How does the starting nanobody sit on its target, the bacterial transcriptional activator protein LuxR? The two sequences come first, with residues numbered along each chain as shown.

Target, LuxR (possibly one domain of it): MRSPDISLGAAIPADAPSALAVLLGDIDRAQDIEGLAGAVCTAARLLGFNHFYLRYKGLPGSGAAHAGSLTSLPGGASLPLEAHGEALAALVVKARDSLGPVVCSNAEPLVRAPDDAARARAELDRRLTAAIAFSASMPSHEMGTLALLSLDGSAGDDEAAVCRARLFGPAITQAVLDRFCTIARERAEPAVSLTARELEVLRWVALGKTSWEAGQILGISEHGISHHMRNVMRKLDVGNRLQAVRTAIALGLLPGE
Starting nanobody: QVQLQESGGGLVQAGGSLRLSCAASGTISRINLMGWYRQAPGKEREFVATISRSGITAYADSVKGRFTISRDNAKNTVYLQMNSLKPEDTAVYYCAVLEFDPKTYTLTLDYWGQGTQVTVSS

Computed backbone of the complex, before any changes:
Amino acid sequence: MRSPDISLGAAIPADAPSALAVLLGDIDRAQDIEGLAGAVCTAARLLGFNHFYLRYKGLPGSGAAHAGSLTSLPGGASLPLEAHGEALAALVVKARDSLGPVVCSNAEPLVRAPDDAARARAELDRRLTAAIAFSASMPSHEMGTLALLSLDGSAGDDEAAVCRARLFGPAITQAVLDRFCTIARERAEPAVSLTARELEVLRWVALGKTSWEAGQILGISEHGISHHMRNVMRKLDVGNRLQAVRTAIALGLLPGE
Amino acid sequence: QVQLQESGGGLVQAGGSLRLSCAASGTISRINLMGWYRQAPGKEREFVATISRSGITAYADSVKGRFTISRDNAKNTVYLQMNSLKPEDTAVYYCAVLEFDPKTYTLTLDYWGQGTQVTVSS
Repeated sequence: MRSPDISLGAAIPADAPSALAVLLGDIDRAQDIEGLAGAVCTAARLLGFNHFYLRYKGLPGSGAAHAGSLTSLPGGASLPLEAHGEALAALVVKARDSLGPVVCSNAEPLVRAPDDAARARAELDRRLTAAIAFSASMPSHEMGTLALLSLDGSAGDDEAAVCRARLFGPAITQAVLDRFCTIARERAEPAVSLTARELEVLRWVALGKTSWEAGQILGISEHGISHHMRNVMRKLDVGNRLQAVRTAIALGLLPGE
Repeated sequence: QVQLQESGGGLVQAGGSLRLSCAASGTISRINLMGWYRQAPGKEREFVATISRSGITAYADSVKGRFTISRDNAKNTVYLQMNSLKPEDTAVYYCAVLEFDPKTYTLTLDYWGQGTQVTVSS
């Protein structure tokens, strides 16, 4: 005897909906990556999946940008996405470009292993029996992706589990990505210290002002604006003003737009 | 190094109850997730329940409503209260600890206990 899992209008049994509400609260209040990782793993298990992969793209313009990842997969997040196998890579790419969830299963695989050598290098592709992935837009205008994975079979192979994941997964994904980005930014050492004046100049340039216009607003010469922007570009290690604006947004020095 | 010791298994009649305990010891200072898995003869090891450090629980559908997981963070001990036991619950029950590695941003099942037998007779 089970209440409908989707529970579109009726009272929901205390077990599952209250656990998901508690999980969302814990995600929103996670103080570090360890607590967040535990909550994500618990969410995956609650929805019937035995592994997860979370991807957040790193900061552009730093010279060594890395994707931010958090996973329960063997080999860990330090491996490139493609090293976990072709199926996971295809799933993440497709989910990034999709408005809704992307599902794959043994019956409807995204990719096929081409030979034994590829199969040996892509062990995850052999073990993956079902997956569902969700993407959400982040303040940096990058897409992040949460994939829930069934390796070697799990309740996630069942349509009921996929249906619950379709219902609850988007909210979980948005909460997780938002919190992951916040924690990651708070832990980043600012490699760059812009002066107050440099930041003022950069703000007006980000709003589309020319050096002449910014100079009129700030009461300094057009040459003075250009001087400050050269310093900003040098400090941010970028080659033009557009890159400076984008990098400053990614680093949290400017609000996103 | 984490060492896990399960206890509380045994023989019980269908409809009965058992309480499993798992004490974790060792040098790992942070044990983030603890859980229970089981393996019936001839079958793959399967998930039963997990509990986070903050007390958030998750259960396999087959045990939901009958099993309750809890933990004592001060003792690094997890418990599994198993009620309304059925013959299909017969298995070796394993305690597991998922550890977080901050260098690789990875949760792994790095530590397993030796298992405790649960047998449910009809």

The nanobody lies mainly against target helices, with CDR3 also running beside a strand. In CDR1, binder R30 forms salt bridges with target D32 and E34, while L33 packs on G38 and C41. In CDR2, S54 hydrogen-bonds to D26 and I56 packs on V22, L23 and T42. In CDR3, F100, Y105 and L107 cover a greasy area that includes I33, A37, L70 and F180. Framework residues Y37 and F47 meet target R45.

Structures and outcomes alike are computed: binding is estimated from predicted interfaces, and none of it has been measured.

## Positions 30, 33 and 106

What happens when CDR1 takes R30I + L33I and CDR3 takes T106V? Binder R30 pairs with target D32 and E34, L33 packs on G38 and C41, and the side chain of T106 hydrogen-bonds to the backbone of A77 while resting on G76.

Predicted affinity is far lower, and the starting design remains the running best. The model gives no dependable placement for the new residues. One likely factor is that isoleucine at 30 has no charge to offer the two target acids, though the three mutations cannot be separated.

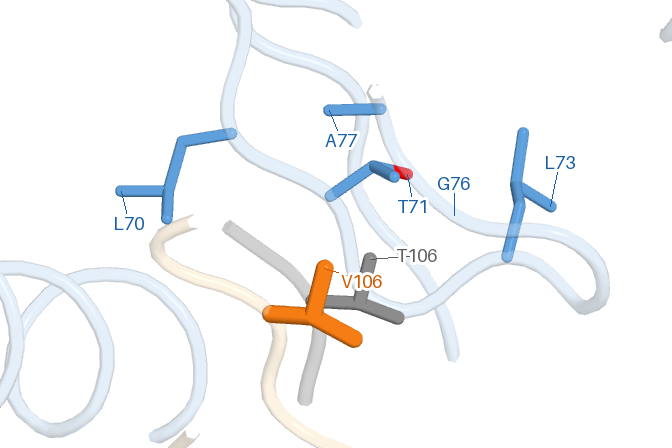
Close-up of T106V near target L70, T71, L73, G76 and A77, with the old side chain in gray, the new one in orange and the target's residues in blue. Only one of the repeated predictions is pictured each time, with dashes for its possible hydrogen bonds; the text follows the consensus of the predictions, so the two can differ.

## Positions 98, 100 and 106

Can CDR3 carry L98W + F100K + T106W? Binder L98 only grazes target C41. F100 is buried more deeply, against I33, E34, A37 and L70, and T106 holds the backbone of A77.

This variant is a poorer predicted binder than the running best, which stays in place. No trustworthy set of new contacts emerges. Lysine could in principle attract E34, but it probably fits poorly against the neighboring greasy residues that F100 covers.

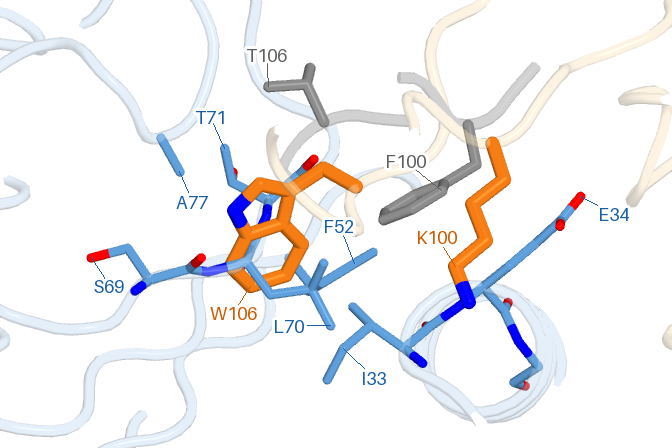
Close-up of F100K and T106W with target residues including I33, E34, L70, T71 and A77.

## Positions 56, 100, 106 and 107

How does the interface respond to I56L in CDR2 together with F100D + T106L + L107Q in CDR3? Binder I56 packs on target V22, L23 and T42. F100 covers I33, E34, A37 and L70, T106 reaches A77, and L107 packs on A37 and C41 while its backbone pairs with T71.

The variant scores far below the running best and is not carried forward. Its interface is too uncertain to read. Aspartate at 100 is a plausible contributor, since it brings negative charge close to target E34.

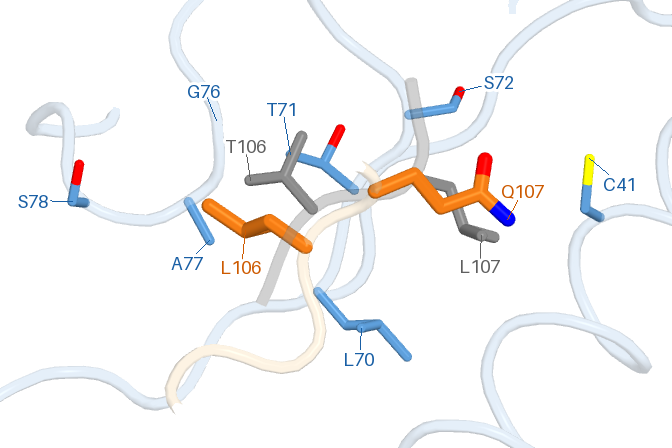
Close-up of T106L and L107Q beside target residues including C41, L70, T71, G76 and A77.

## Positions 30, 33, 54 and 106

What if the mutations are R30E + L33I + S54I + T106A? At these positions the binder has a salt bridge to target D32 and E34, packing on G38 and C41, a hydrogen bond to D26, and a hydrogen bond to the backbone of A77.

There is a large predicted loss, so the running best is unchanged. The new side chains have no settled positions in the model. R30E reverses the charge facing two target acids, so repulsion is a reasonable suspicion, but the other mutations may matter too.

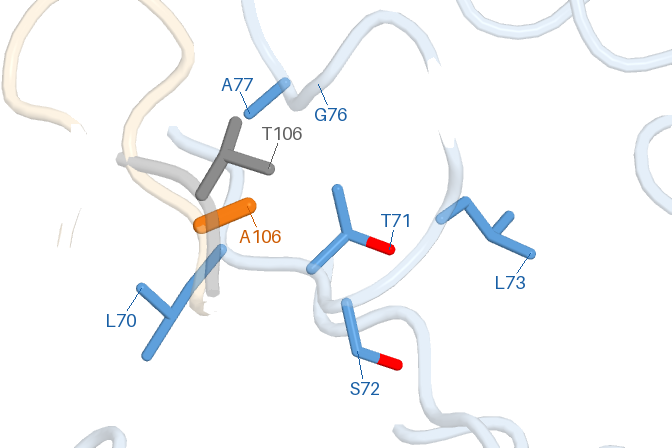
Close-up of T106A near target L70, T71, S72, L73, G76 and A77.

## Positions 32, 56 and 104

Is there room for the aromatic rings of N32Y + I56Y + T104F? Binder N32 lightly touches target E34, I56 packs on V22, L23 and T42, and T104 pairs with A77 backbone to backbone.

Predicted affinity drops by a wide margin, and the earlier design is kept. The model cannot place these rings with confidence. All three mutations add bulk, so crowding is a likely explanation, although no single ring can be blamed.

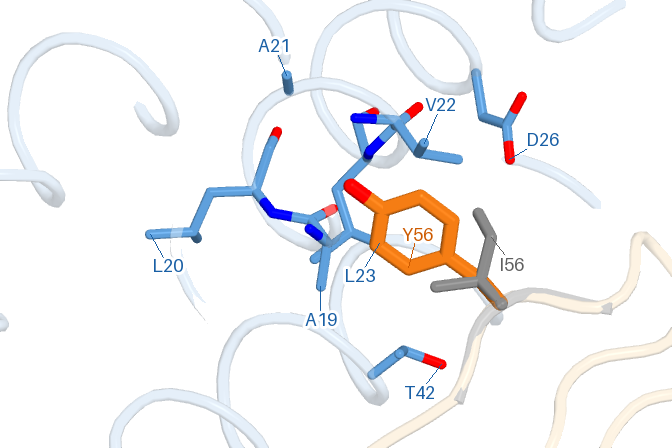
Close-up of I56Y among target residues including A19, V22, L23, D26 and T42.

## Positions 54, 58, 98 and 100

How does the nanobody fare with S54I + A58V in CDR2 and L98F + F100T in CDR3? Binder S54 hydrogen-bonds to target D26, A58 packs on R45, L98 skims C41, and F100 sits on I33, E34, A37 and L70.

It ranks far below the running best in predicted binding, so the mutations are dropped. No firm replacement contacts are modeled. Isoleucine at 54 cannot hydrogen-bond to D26 through its side chain, which may explain part of the loss.

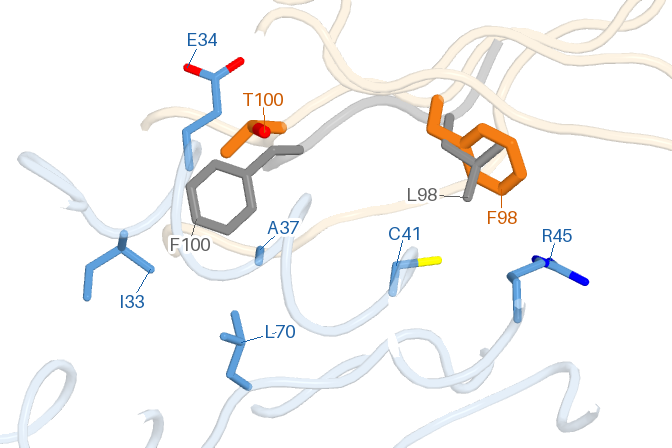
Close-up of L98F and F100T near target I33, E34, A37, C41, R45 and L70.

## Positions 32, 100, 105 and 106

What do N32S + F100G + Y105G + T106R do? Binder N32 brushes target E34. F100 and Y105 both pack on I33 and L70, with F100 also reaching E34 and A37, and Y105 reaching F180. T106 contacts G76 and the backbone of A77.

The predicted loss is again large, leaving the running best where it was. The model does not settle on an interface for the changed residues. Glycine has no side chain to replace either aromatic ring, so lost greasy packing is the simplest inference.

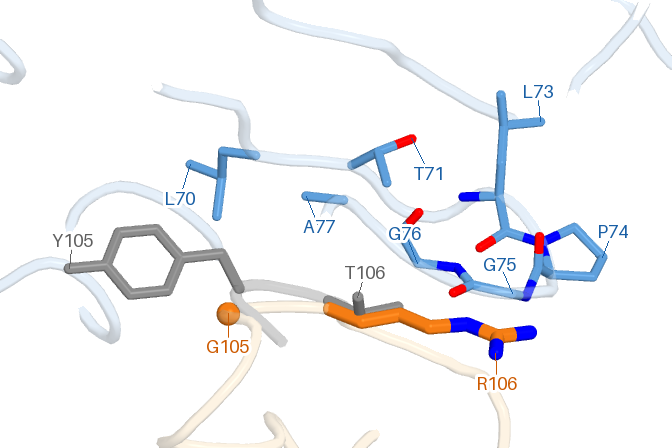
Close-up of Y105G and T106R near target residues including L70, T71, G75, G76 and A77.

## Positions 30, 56 and 104

Does R30F + I56L + T104S suit the site? Binder R30 makes salt bridges with target D32 and E34, I56 packs on V22, L23 and T42, and T104 shares a backbone pairing with A77.

The variant scores below the running best and is set aside. Its new contacts cannot be read reliably. Phenylalanine gives up the positive charge at 30, a likely cost beside two acids, but the other two mutations are not ruled out.

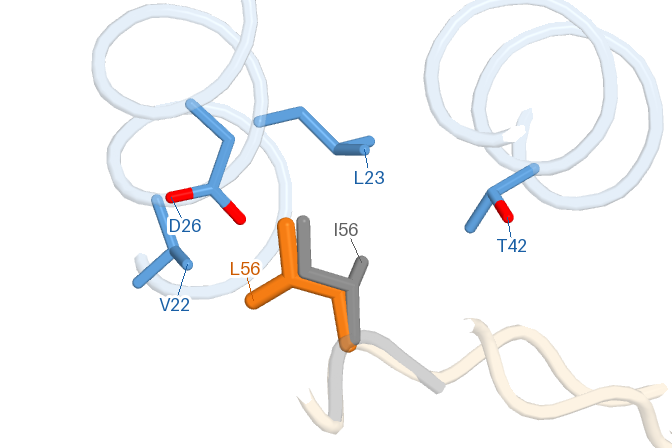
Close-up of I56L against target V22, L23, D26 and T42.

## Positions 29, 32, 99 and 107

What follows from S29R + N32G in CDR1 and E99Q + L107I in CDR3? Binder S29 and E99 have no steady target contact, and N32 only touches E34 lightly. L107 packs on A37 and C41, with its backbone paired to T71.

Predicted affinity is far higher, and this variant becomes the running best. The pose shifts: R29 forms a salt bridge with E34, unchanged R53 gains one with D32, and R30 now touches those acids only lightly. I107 packs on A37 and L70, and L98 packs on E34 and A37. Some contacts go, including the backbone pairing of T104 with A77. Better charge pairing probably helps, but the share owed to each mutation is unknown.

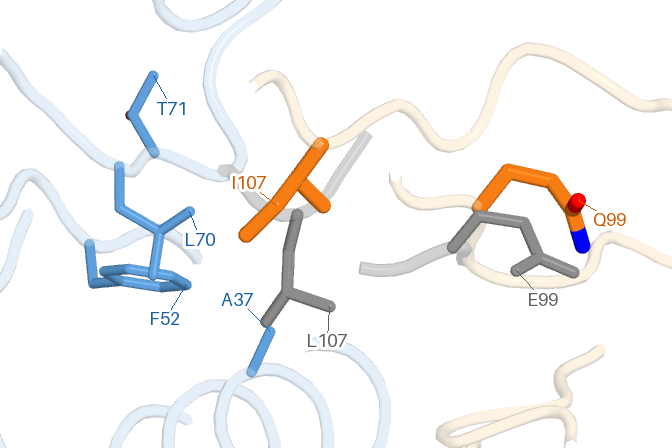
Close-up of E99Q and L107I near target A37, F52, L70 and T71.

## Positions 30, 57 and 98

Starting from that design, what do R30N + T57A + L98M change? Binder R30 is now only in light contact with target D32 and E34, T57 lightly touches T42 and L46, and L98 packs on E34 and A37.

This is a better predicted binder, and it takes over as the running best. N30 still has only light contact with the acids, A57 grazes L46, and M98 packs on A37, G38 and C41. Methionine's flexible, greasy side chain may suit that surface, though the gain belongs to the three mutations jointly.

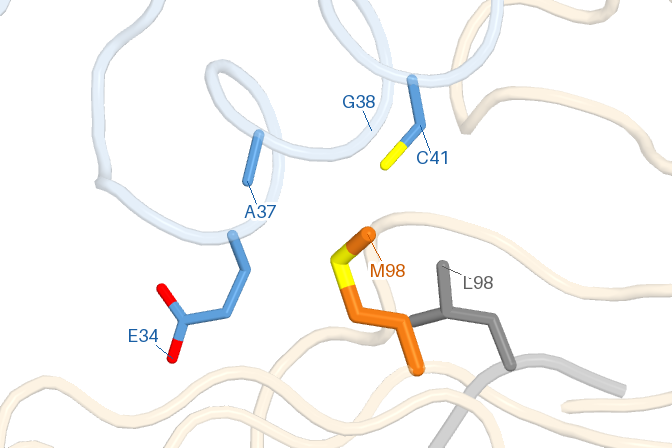
Close-up of L98M near target E34, A37, G38 and C41.

## Positions 32, 106 and 107

How does the new design take G32A + T106V + I107L? Binder G32 lightly touches target E34, G35 and G38, T106 has light contacts from G75 to S78, and I107 packs on A37 and L70.

Predicted affinity falls far below that of the running best, which is retained. A32 packs on E34 and V106 on G76 and A77, but L107 keeps only A37. The pose also moves, and M98 trades A37 for S72. Weaker greasy packing around A37 and L70 may contribute, but the contacts do not fully explain so large a drop.

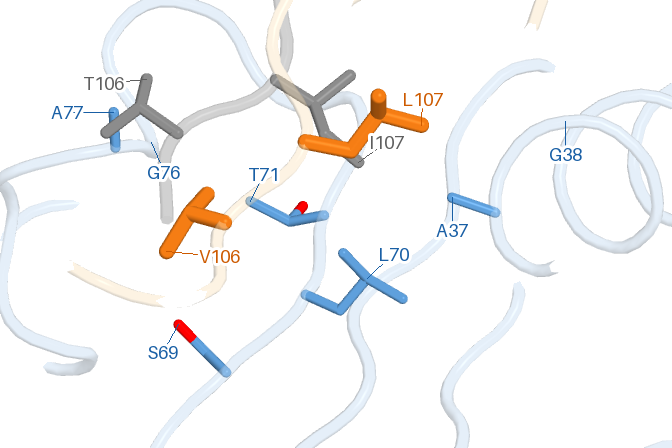
Close-up of T106V and I107L near target residues including A37, L70, T71, G76 and A77.

## Positions 54, 100 and 104

Can the interface accept S54D + F100D + T104N? Binder S54 hydrogen-bonds to target D26, F100 packs on I33, E34 and L70, and T104 lightly touches A77, S78, T247 and A250.

The result is a much poorer predicted binder, and none of the mutations is kept. The altered interface is not confidently resolved. Two new aspartates lie where the binder meets target D26 and E34, so repulsion between like charges is a likely problem.

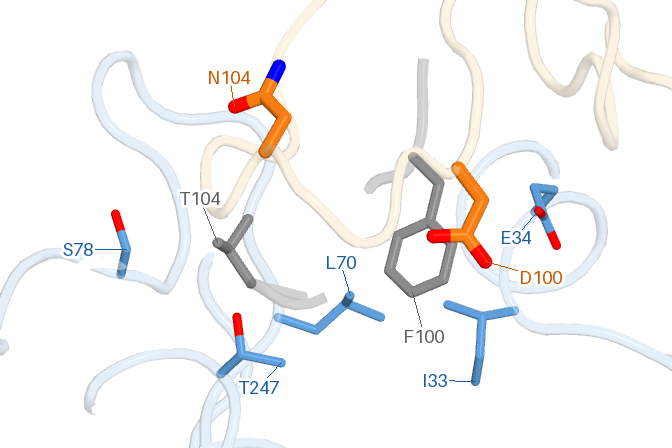
Close-up of F100D and T104N near target I33, E34, L70, S78 and T247.

## Positions 29, 56, 57 and 100

What becomes of binding with R29F + I56T + A57I + F100L? Binder R29 has its salt bridge to target E34, I56 packs on V22, L23 and T42, A57 grazes L46, and F100 covers I33, E34 and L70.

Predicted affinity is far lower, so the running best holds. The model offers no clear view of the substitutes. R29F removes the charge that pairs with E34, a probable loss, but its effect is mixed with three others.

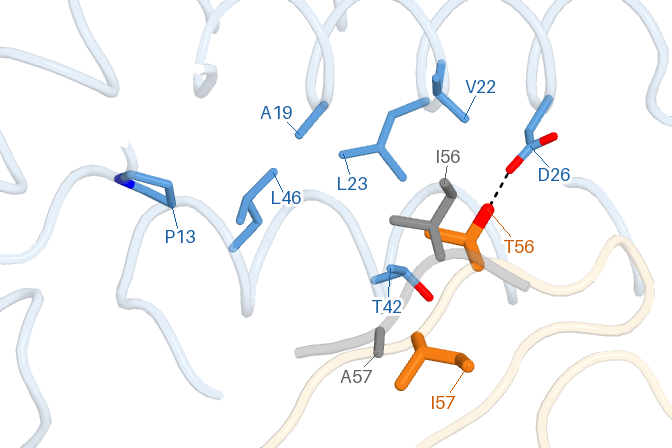
Close-up of I56T and A57I near target residues including V22, L23, D26, T42 and L46.

## Positions 30, 56, 105 and 107

Does N30R + I56G + Y105K + I107Y help or hurt? Binder N30 lightly touches target D32 and E34, I56 packs on V22, L23 and T42, Y105 packs on F180, and I107 packs on A37 and L70.

It scores far below the running best and goes no further. The replacements lack a dependable modeled position. Glycine at 56 leaves nothing to fill the contact with V22 and L23, one plausible cause among several.

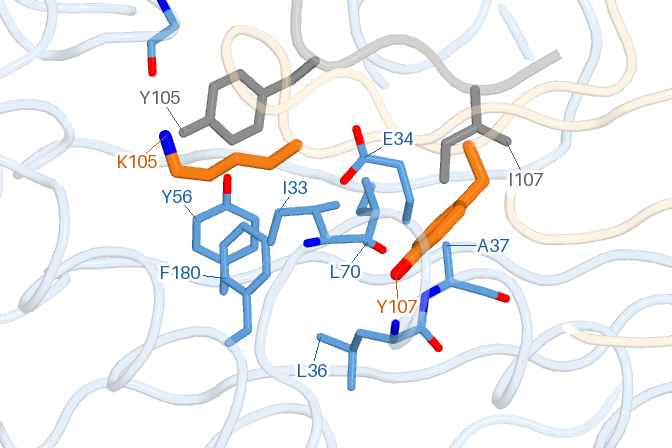
Close-up of Y105K and I107Y near target residues including A37, Y56, L70, F180 and A250.

## Positions 33, 54, 102 and 106

What if larger side chains arrive through L33H + S54R + P102W + T106H? Binder L33 packs on target G38 and C41, S54 hydrogen-bonds to D26, P102 has no steady contact, and T106 lightly touches the stretch from G75 to S78.

The predicted loss is large, and the running best survives. Yet new contacts do appear: R54 forms a salt bridge with D26, W102 packs on I33, I183, A184 and R187, and H106 hydrogen-bonds to the backbone of A77. Meanwhile the pose shifts, H33 keeps only C41, and M98 loses A37. R54 also sits near the binder's own R29, so repulsion between these like charges may offset some of the gains.

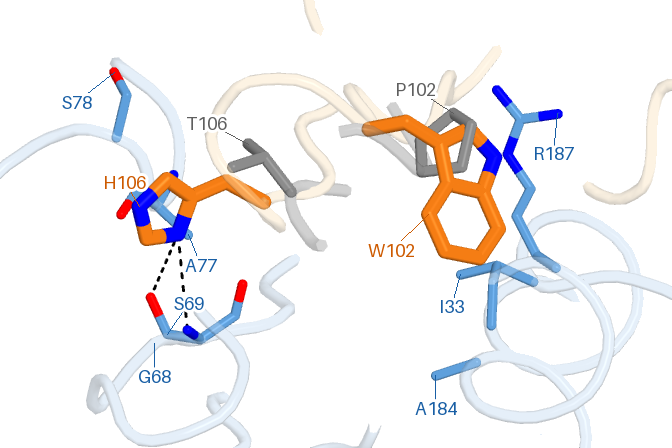
Close-up of P102W and T106H near target residues including I33, A77, S78, A184 and R187.

## Positions 50, 104 and 107

How well does T50Y + T104E + I107H fit? Binder T50 lightly touches target R45, T104 has light contacts with A77, S78, T247 and A250, and I107 packs on A37 and L70.

This variant is a far poorer predicted binder, and the previous design stays. No stable new contacts can be described. Histidine is more polar than isoleucine, which probably makes it a weaker match for A37 and L70.

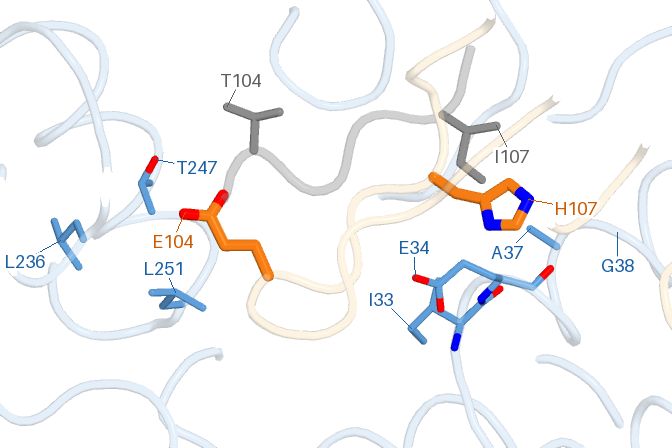
Close-up of T104E and I107H near target residues including I33, E34, A37, L236 and T247.

## Positions 29, 53, 57 and 107

What is the effect of R29T + R53K + A57V + I107A? Binder R29 and R53 form salt bridges with target E34 and D32 respectively, A57 grazes L46, and I107 packs on A37 and L70.

Predicted affinity is far below the running best, which is not replaced. The new interface is poorly defined. R53K keeps its positive charge, but R29T does not, so a weaker hold on E34 is a fair inference.

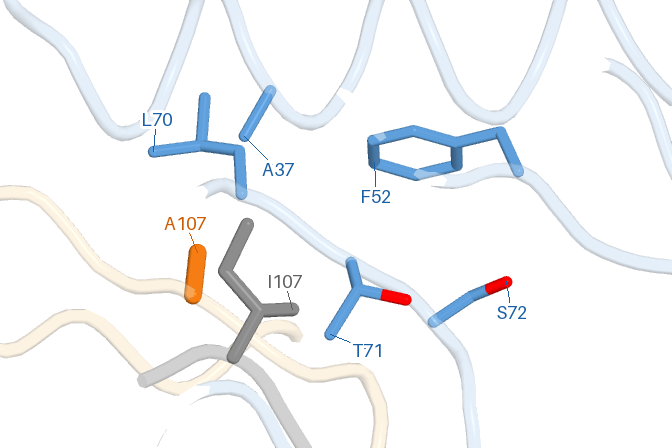
Close-up of I107A near target A37, F52, L70, T71 and S72.

## The overall best design

Which design finishes ahead? It is the one reached with R30N + T57A + L98M on top of S29R + N32G + E99Q + L107I, and its predicted affinity is far higher than the starting design's.

Final nanobody: QVQLQESGGGLVQAGGSLRLSCAASGTIRNIGLMGWYRQAPGKEREFVATISRSGIAAYADSVKGRFTISRDNAKNTVYLQMNSLKPEDTAVYYCAVMQFDPKTYTITLDYWGQGTQVTVSS

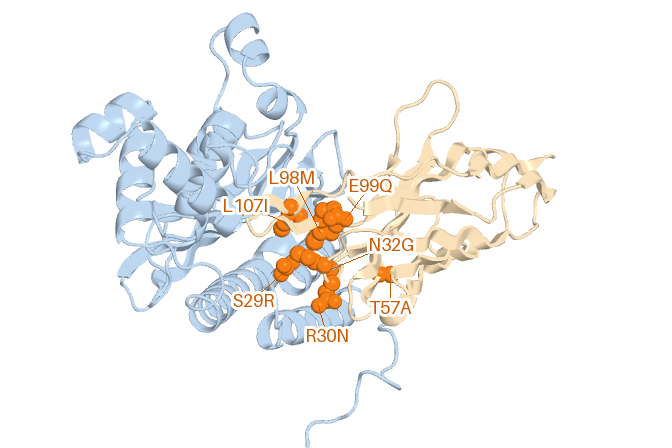
The whole final complex, with the target in pale blue, the binder in pale orange and the side chains that differ from the start as orange spheres.

## What this target wants from a binder

Which features do the predictions favor? Positive charge belongs opposite target D32 and E34. In the final design, arginines at 53 and 29 fill that role, and position 30 can then be a neutral asparagine. Near D26, the small polar S54 is favored; isoleucine, aspartate and arginine all appear in losing combinations.

The greasy contacts need close matches. I56 suits V22, L23 and T42, while L33 and M98 cover G38 and C41. At 100, phenylalanine is favored over every replacement tried, whether charged, small or leucine. I107 serves A37 and L70, and Y105 meets F180. Small residues at 57 and 58 look sensible beside L46 and R45. K103, never varied, forms a salt bridge with D237 in the final model.

What is best avoided? The predictions disfavor acids near D26 and E34, polar or shrunken replacements in the greasy core, and changes to T106, even though its final contacts are light. New contacts alone are no guarantee of a better score. Because every variant combines several mutations, these are leanings for each position, not isolated effects.